The target is a carboxymuconolactone decarboxylase family protein from Staphylococcus, and the sequence shown may be one domain of it.

Target sequence: MAIVELSDKGHTPYDRILGHVPKIYENWIALGDVLKKEEFLSAELKEEIRKMLAQNNNCLYCKAKGRPEKKFIDDKSIICIGFVDVFITQKGIMPKSSIELLKENLTEQEMVELFVYITFTNCQHQFGSLMSLQPEDGQ

Starting minibinder: MTREEVVKLKRRLEEKFSKLPQKDRTEDDNIEFFALRILKPFMPFEDSEGWERAAEVVARILEKVQ

Co-folded model of the target and the binder:
Amino acid sequence: MAIVELSDKGHTPYDRILGHVPKIYENWIALGDVLKKEEFLSAELKEEIRKMLAQNNNCLYCKAKGRPEKKFIDDKSIICIGFVDVFITQKGIMPKSSIELLKENLTEQEMVELFVYITFTNCQHQFGSLMSLQPEDGQ
Amino acid sequence: MTREEVVKLKRRLEEKFSKLPQKDRTEDDNIEFFALRILKPFMPFEDSEGWERAAEVVARILEKVQ
Repeated sequence: MAIVELSDKGHTPYDRILGHVPKIYENWIALGDVLKKEEFLSAELKEEIRKMLAQNNNCLYCKAKGRPEKKFIDDKSIICIGFVDVFITQKGIMPKSSIELLKENLTEQEMVELFVYITFTNCQHQFGSLMSLQPEDGQ
Repeated sequence: MTREEVVKLKRRLEEKFSKLPQKDRTEDDNIEFFALRILKPFMPFEDSEGWERAAEVVARILEKVQ
């Protein structure tokens, strides 16, 4: 059970908590929608990254949304997945050499999108964890 | 690299980093750790489409280690 009642605004339990503060909810969803779509990084890669990050946090709701599929065969995706795995295992502390290796393989636009996606996804997971969101069992 | 070489490399790096905490790693160690983390999602090889590509990426990355 989440630590607050669900509002009348939103579609999912997560959204309905955000719906208590409608202006925040609207902008949060808008940014999430932009980040989900392919821009410089494929939507498929970003979804894999989301699953990786979800499996390594305390948000049970977020974890229930699936596991990494390990299907990628292109260099860029492989490097991004490895980078995210380092990020997770080192709790966000990234060595300079790891950043430089990433720069050798991504454009600046891809790097910025990756870093925004990682940080916003973690932000979403931390919010779900603080709110004690539970999986939608039987739903 | 061959499949056997990748397996041997992964095992060696796992052993190394089981004994080497993050705070004690040199930049070369950090490169090797990154290489390990690139490989791990693609193992066991029977279920991975990308392990050969991951091995090639890792080989290139490890050329930077002295």

The structures and binding effects described here are all inferred by computation; none of them was measured.

### Variant 1: Ile61Thr

The first mutation replaced Ile61, on the binder's third helix, with threonine. The variant ranked level with the starting design, which therefore stayed the current lead. Ile61 had rested against the target's Leu101, and Thr61 kept that contact. Threonine is more polar than isoleucine but still carries a methyl group, which may be enough for this single hydrophobic neighbor.

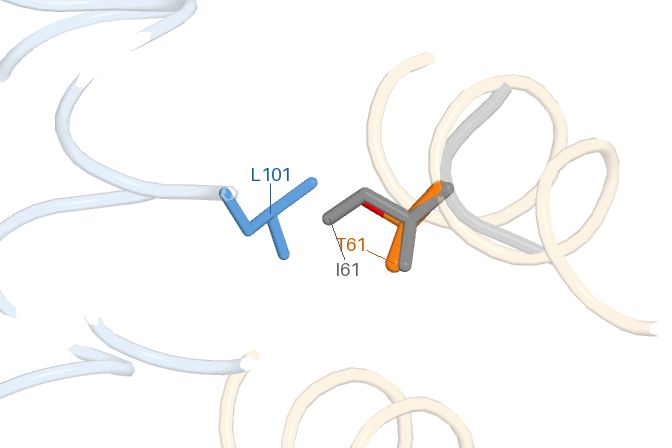
Binder mutation Ile61Thr beside target Leu101, with the old side chain in gray, the new one in orange and the target in blue. The close-ups each come from a single predicted structure, whose polar contacts are dashed; the text goes by what most predictions agree on, which may be fewer bonds.

### Variant 2: Glu27Tyr

Here Glu27, on the binder's second helix, became tyrosine. Predicted binding was essentially unchanged, and the mutation was not carried forward. The glutamate side chain had hydrogen-bonded to the target's Ser97, reaching both its side chain and its backbone. With Tyr27, the binder's own backbone made the hydrogen bond to Ser97, while the new side chain lay against Ser97 and Glu100 and hydrogen-bonded to Glu100. Tyrosine is polar at its tip, so the new bond may have offset the lost ones.

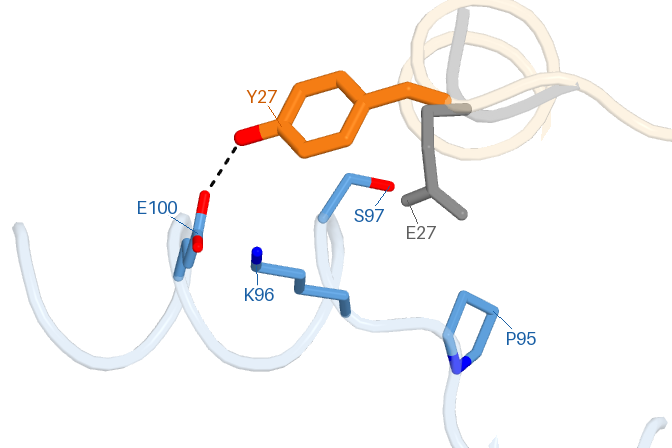
Binder mutation Glu27Tyr near target residues Pro95, Lys96, Ser97 and Glu100.

### Variant 3: Phe33Leu

This mutation put leucine in place of Phe33, also on the binder's second helix. The variant ranked worse than the current lead and was dropped. Phe33 had packed against the target's Val86 and Gln90; Leu33 kept only Gln90. The binder's Gln22 also lost its contact with Gln90. Leucine is hydrophobic but lacks the broad, flat ring of phenylalanine, which probably explains the thinner contact.

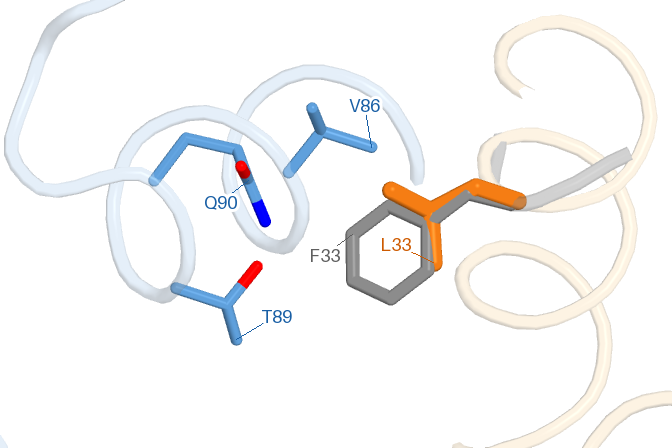
Binder mutation Phe33Leu near target residues Val86, Thr89 and Gln90.

### Variant 4: Phe34Trp

Next, Phe34 on the binder's second helix was enlarged to tryptophan. The change was predicted to destabilize the complex, so Phe34 stayed. In the lead, Phe34 was surrounded by the target's Gly82, Phe83, Val86, Ser98 and Leu101. Trp34 touched all five and added Ile79 and Leu102, while the binder's Pro41 lost its contact with the target's Ile81. The longer list of contacts did not bring a better rank; the likeliest reading is that the bulkier side chain fit this crowded site less well.

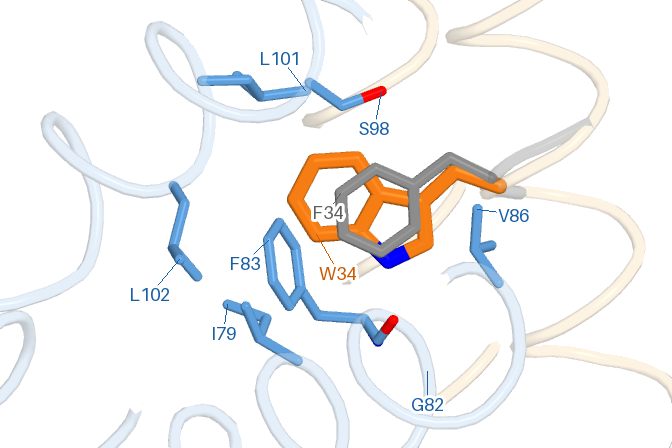
Binder mutation Phe34Trp among target residues Ile79, Gly82, Phe83, Val86, Ser98, Leu101 and Leu102.

### Variant 5: Phe33Tyr with Glu46Asp

Two mutations were made together: Phe33 became tyrosine, and Glu46, in a binder loop, became aspartate. The pair outperformed the current lead in silico and became the new lead. Tyr33 kept the packing against the target's Val86 and Gln90 and added a hydrogen bond to Thr89. Neither Glu46 nor Asp46 held a steady contact with the target, and the binder's Pro41 lost its touch on Ile81. The tyrosine's polar hydroxyl is a plausible source of the gain, but the two changes came together, so this variant cannot assign it.

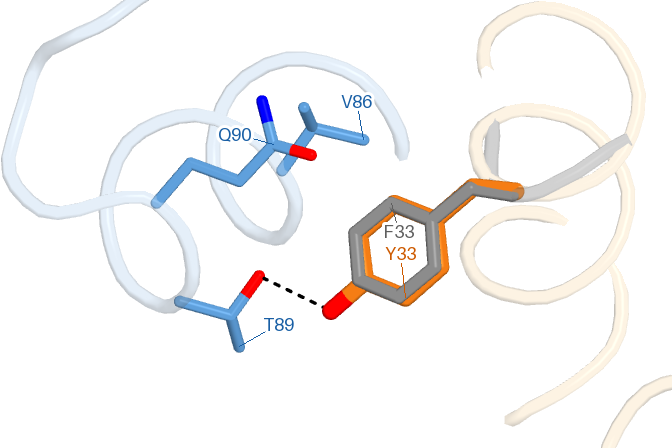
Binder mutation Phe33Tyr near target residues Val86, Thr89 and Gln90.

### Variant 6: Arg37Tyr

In this variant Arg37, on the binder's second helix, was exchanged for tyrosine. Predicted binding was weaker, and the lead was kept. Arg37 had packed on the target's Asp85 and Val86 and formed a salt bridge with Asp85. Tyr37 still packed on both and reached Thr89 as well, but the salt bridge was gone, as was the contact between the binder's Phe34 and Val86. The missing positive charge opposite Asp85 is the probable cause.

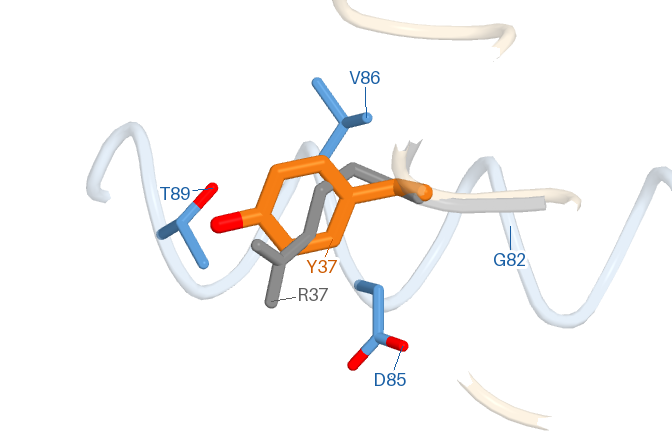
Binder mutation Arg37Tyr near target residues Gly82, Asp85, Val86 and Thr89.

### Variant 7: Gln22Ser

The binder's loop residue Gln22 was shortened to serine. No real shift in rank followed, and the lead stood. Gln22 had packed against the target's Gln90, whereas Ser22 made only marginal contact with it. Serine is much smaller, which accounts for the lost reach; the unchanged rank suggests that this contact at the edge contributed little to predicted binding.

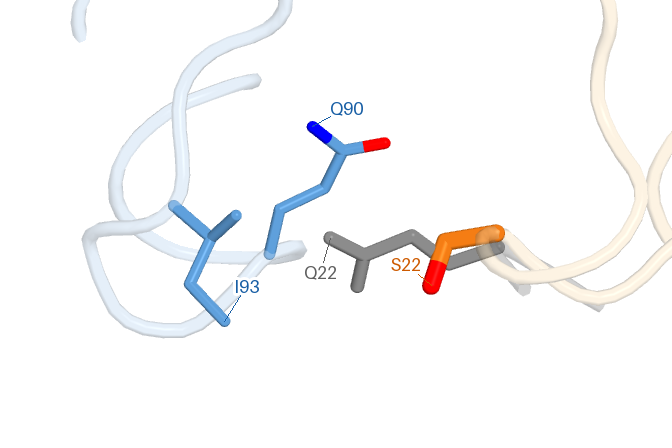
Binder mutation Gln22Ser near target residues Gln90 and Ile93.

### Variant 8: Phe34Ser with Lys64Arg

This variant paired Phe34Ser on the binder's second helix with Lys64Arg on its third. It ranked far worse than the current lead and was discarded. Phe34's packing against five target residues gave way to a single hydrogen bond from Ser34 to Ser98. Arg64 kept the salt bridge with the target's Glu104 but lost the packing on Leu101. Nearby, the binder's Glu27 and Ile31 also lost contacts with Ser97. Swapping a large hydrophobic ring for a small polar group probably did much of the harm, though the pairing leaves the shares unsettled.

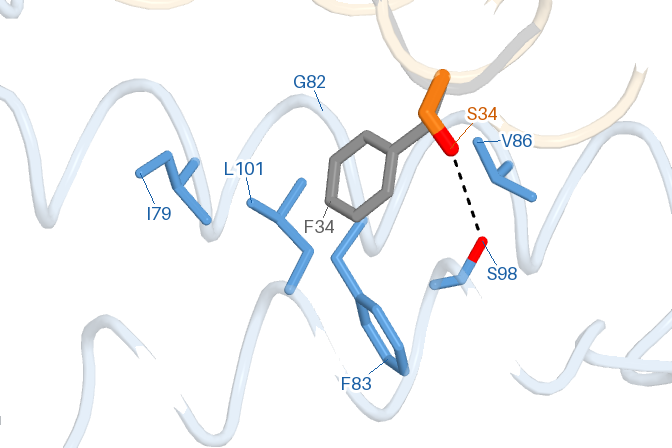
Binder mutation Phe34Ser near target residues Ile79, Gly82, Phe83, Val86, Ser98 and Leu101.

### Variant 9: Tyr33Phe

Tyr33 was returned to phenylalanine while Asp46 stayed in place. The variant came out on a par with the lead, which was retained. Phe33 still packed on the target's Val86 and Gln90, and only the hydrogen bond to Thr89 disappeared. The hydroxyl therefore seems to add little on its own, and the earlier gain from the Phe33Tyr and Glu46Asp pair cannot be pinned on it. The contacts do not explain that gain.

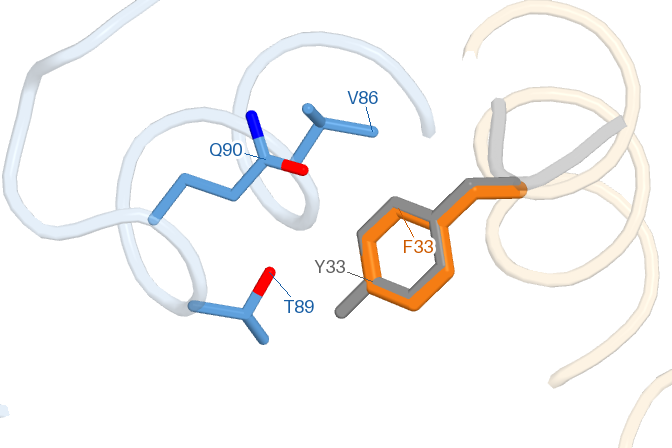
Binder mutation Tyr33Phe near target residues Val86, Thr89 and Gln90.

### Variant 10: Arg37Lys

Position 37 was tested again, this time with lysine. The computed rank barely moved, and Arg37 remained in the lead. Lys37 preserved the salt bridge with the target's Asp85, packed on Gly82, Asp85, Val86 and Thr89, and hydrogen-bonded to Thr89. The binder's Tyr33 lost its own bond to Thr89, while its Phe34 and Ile38 gained contact with Ile79. Both lysine and arginine are positively charged, which is probably why the exchange was tolerated.

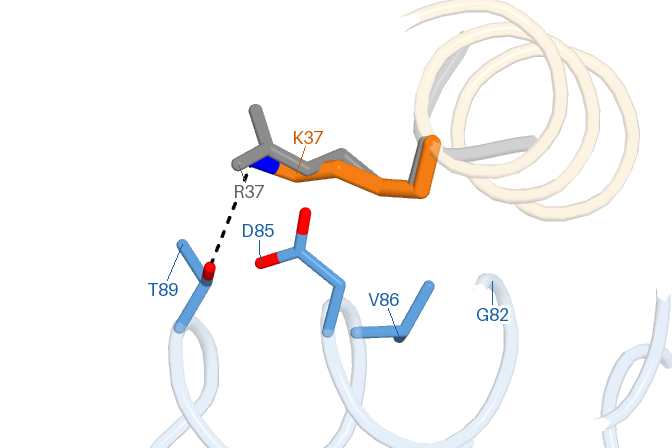
Binder mutation Arg37Lys near target residues Gly82, Asp85, Val86 and Thr89.

### Variant 11: Asn30Asp with Phe42Trp

Two positions on the binder's second helix changed at once: Asn30 to aspartate and Phe42 to tryptophan. Together they left predicted binding about where it was, and neither was kept. Asp30 held the packing on the target's Pro95 that Asn30 had made. Phe42 had only grazed Phe72 and Ile78, and Trp42 packed on Lys71 instead. Elsewhere, the binder's Glu27 lost its contacts with Ser97, while Gln22 gained packing and a hydrogen bond at Ile93. These gains and losses may have balanced, but the separate effects are unknown.

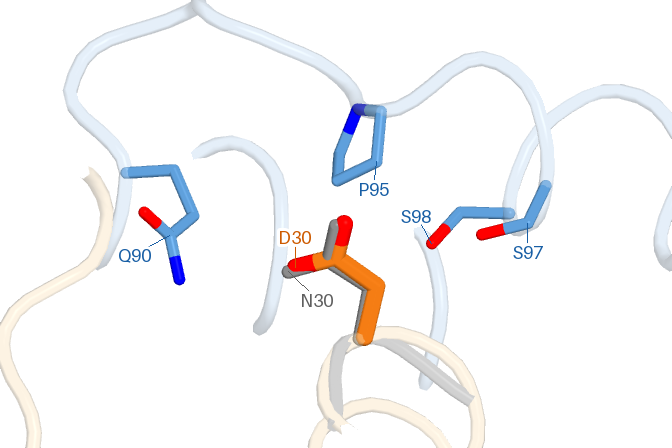
Binder mutation Asn30Asp near target residues Gln90, Pro95, Ser97 and Ser98.

### Variant 12: Arg37Gln

Arg37 was next replaced by glutamine, which is polar but uncharged. The mutation was expected to hurt binding, and the lead was left as it was. Gln37 packed on the target's Asp85 and Val86, as arginine had, and touched Gly82 too. What it lacked was the salt bridge with Asp85. Polarity without charge was apparently not enough here, in line with the results for tyrosine and lysine.

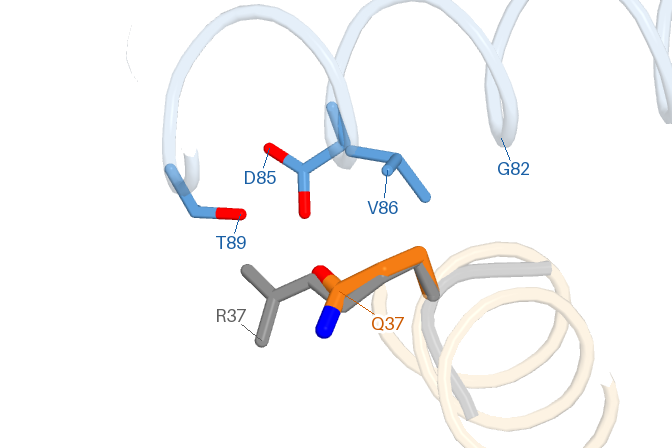
Binder mutation Arg37Gln near target residues Gly82, Asp85, Val86 and Thr89.

### Variant 13: Ile31Glu with Tyr33Met

This double variant changed Ile31 to glutamate and Tyr33 to methionine, both on the binder's second helix. It was predicted to destabilize the complex severely and was rejected. In the lead, Ile31 packed on the target's Ser97 and Leu101, while Tyr33 packed on Val86 and Gln90 and bonded to Thr89. Neither replacement side chain could be placed reliably in the model, so there are no new contacts to interpret. A negative charge beside hydrophobic Leu101 is a plausible problem, but the blame cannot be divided between the two mutations.

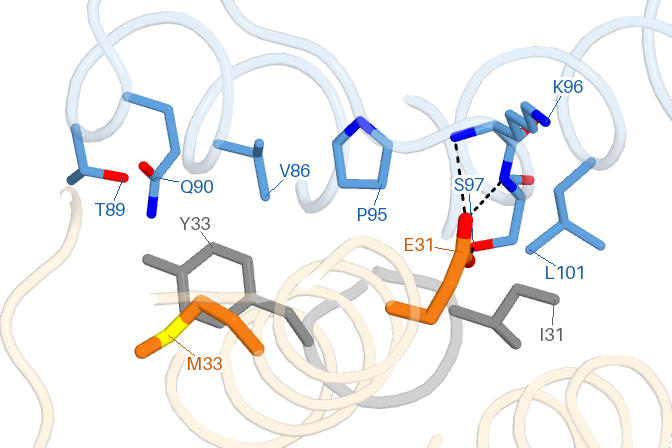
Binder mutations Ile31Glu and Tyr33Met near target residues Val86, Thr89, Gln90, Pro95, Lys96, Ser97 and Leu101.

### Variant 14: Pro41Val

Pro41, on the binder's second helix, was changed to valine. The variant ranked better than the current lead and replaced it. Pro41 had no steady contact with the target in that lead, whereas Val41 packed on Lys70, Ile81 and Asp85. Around it, the binder's Ile38 gained contact with Ile78, Phe42 with Ile81, and Arg53 with Ile73. Because valine is hydrophobic, its new packing against Ile81 probably contributed to the predicted gain.

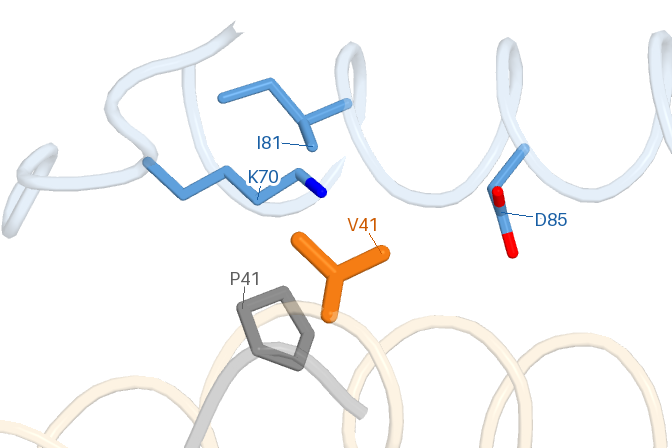
Binder mutation Pro41Val near target residues Lys70, Ile81 and Asp85.

### Variant 15: Arg37Val

With Val41 now in the lead, Arg37 was also changed to valine. The variant underperformed in silico, and Arg37 was retained. Val37 packed on the target's Gly82, Asp85 and Val86 but could not form the salt bridge with Asp85. Other binder contacts went too: the backbone hydrogen bond from Glu27 to Ser97, Val41 on Ile81, and Ala54 on Ile78. Loss of the positive charge again fits the result.

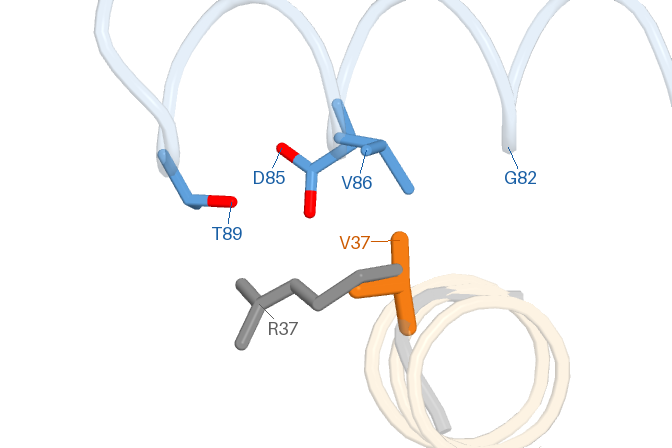
Binder mutation Arg37Val near target residues Gly82, Asp85, Val86 and Thr89.

### Variant 16: Arg25Pro with Phe34Pro

Proline was introduced twice, at loop residue Arg25 and at Phe34 on the binder's second helix. Predicted binding was much weaker, and both were abandoned. Arg25 had hydrogen-bonded to the target's Gln90; Pro25 packed on Ile93 and Pro95 instead. Pro34 touched only Ser97 and Ser98, giving up the wide hydrophobic contact of Phe34. Some new contacts formed around the binder's Asn30 and Tyr33, but Glu27 lost two of its hydrogen bonds to Ser97. Proline's smaller side chain at position 34 probably mattered, although Arg25Pro may have added to the damage.

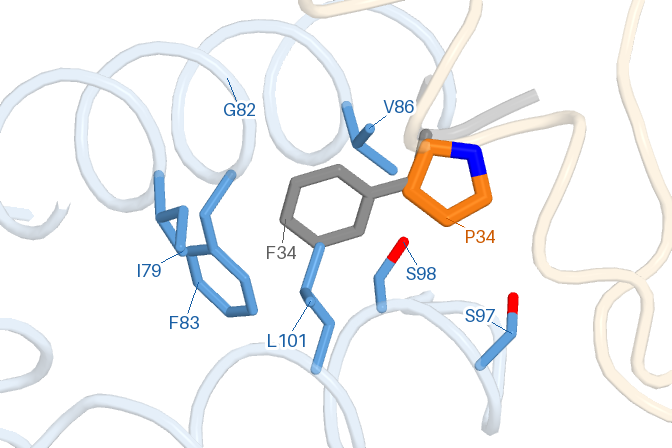
Binder mutation Phe34Pro near target residues Ile79, Gly82, Phe83, Val86, Ser97, Ser98 and Leu101.

### Variant 17: Tyr33Phe with Phe42Tyr

The hydroxyl was removed at position 33 and one was added at position 42, both on the binder's second helix. The result was a near tie with the lead, which stayed unchanged. Phe33 kept its packing on the target's Val86 and Gln90 and also touched Thr89. Tyr42 kept Ile78, exchanged Ile81 for Phe72, and used its side chain to hydrogen-bond to the backbone of Phe72. Both positions stayed aromatic, which may be why so little changed overall.

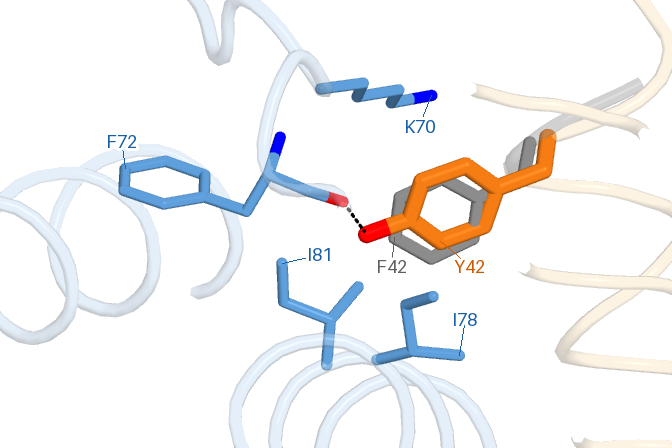
Binder mutation Phe42Tyr near target residues Lys70, Phe72, Ile78 and Ile81.

### Variant 18: Asn30Ala

Asn30, on the binder's second helix, was trimmed to alanine. The variant matched the lead closely and was not adopted. Ala30 still packed on the target's Pro95, as Asn30 had. The binder's Val41 lost contact with Ile81 and its Ile61 with Ile79, yet the rank held. The polar group of Asn30 apparently contributed little, since a small nonpolar side chain kept the same neighbor.

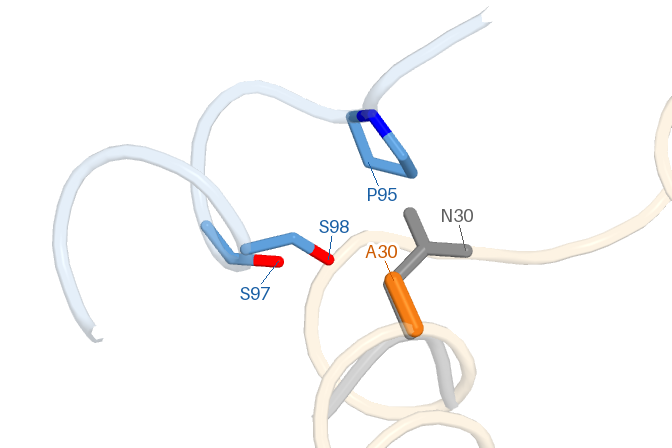
Binder mutation Asn30Ala near target residues Pro95, Ser97 and Ser98.

### The final design

The best design overall was the lead set by Pro41Val, which also carried Phe33Tyr and Glu46Asp. It ranked far better in silico than the starting minibinder.

Final design: MTREEVVKLKRRLEEKFSKLPQKDRTEDDNIEYFALRILKVFMPFDDSEGWERAAEVVARILEKVQ

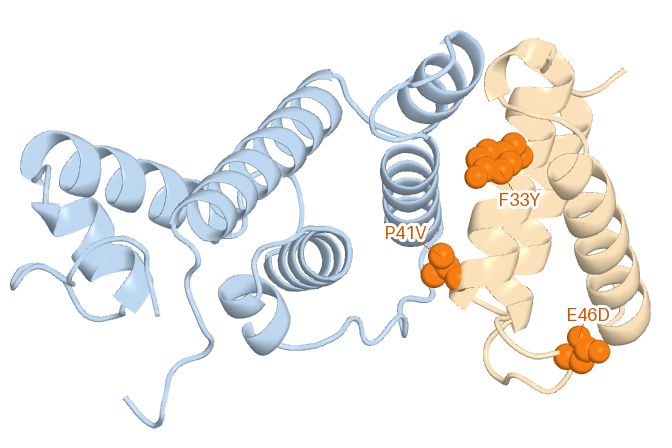
The whole final complex, with the target in pale blue, the binder in pale orange and the side chains that differ from the start as orange spheres.

### What this target wants from a binder

The predictions favor a second binder helix that sets hydrophobic and aromatic side chains against the target's helices, with a positive charge facing Asp85. Phenylalanine at position 34 is the clearest anchor: tryptophan ranked worse, and serine and proline fared far worse, though each of those two came with a second mutation. Position 37 calls for arginine or lysine, since tyrosine, glutamine and valine all kept some packing but lost the salt bridge and ranked worse.

Position 33 favors an aromatic ring. Phenylalanine and tyrosine were nearly interchangeable, while leucine ranked worse. At position 41, valine is preferred over proline, probably for its packing near Ile81. Ile31 appears to suit its place by Leu101, but the evidence against glutamate there is shared with Tyr33Met.

Positions 22, 27, 30 and 61 tolerated the single changes tried, so they offer room for adjustment. Position 42 accepted other aromatic residues, though only in paired variants. The salt bridges from Arg53 and Arg60 to Asp75, and from Lys64 to Glu104, were never tested on their own.

The predictions advise against shrinking or enlarging Phe34, removing the charge at position 37, or judging a mutation by its number of contacts alone.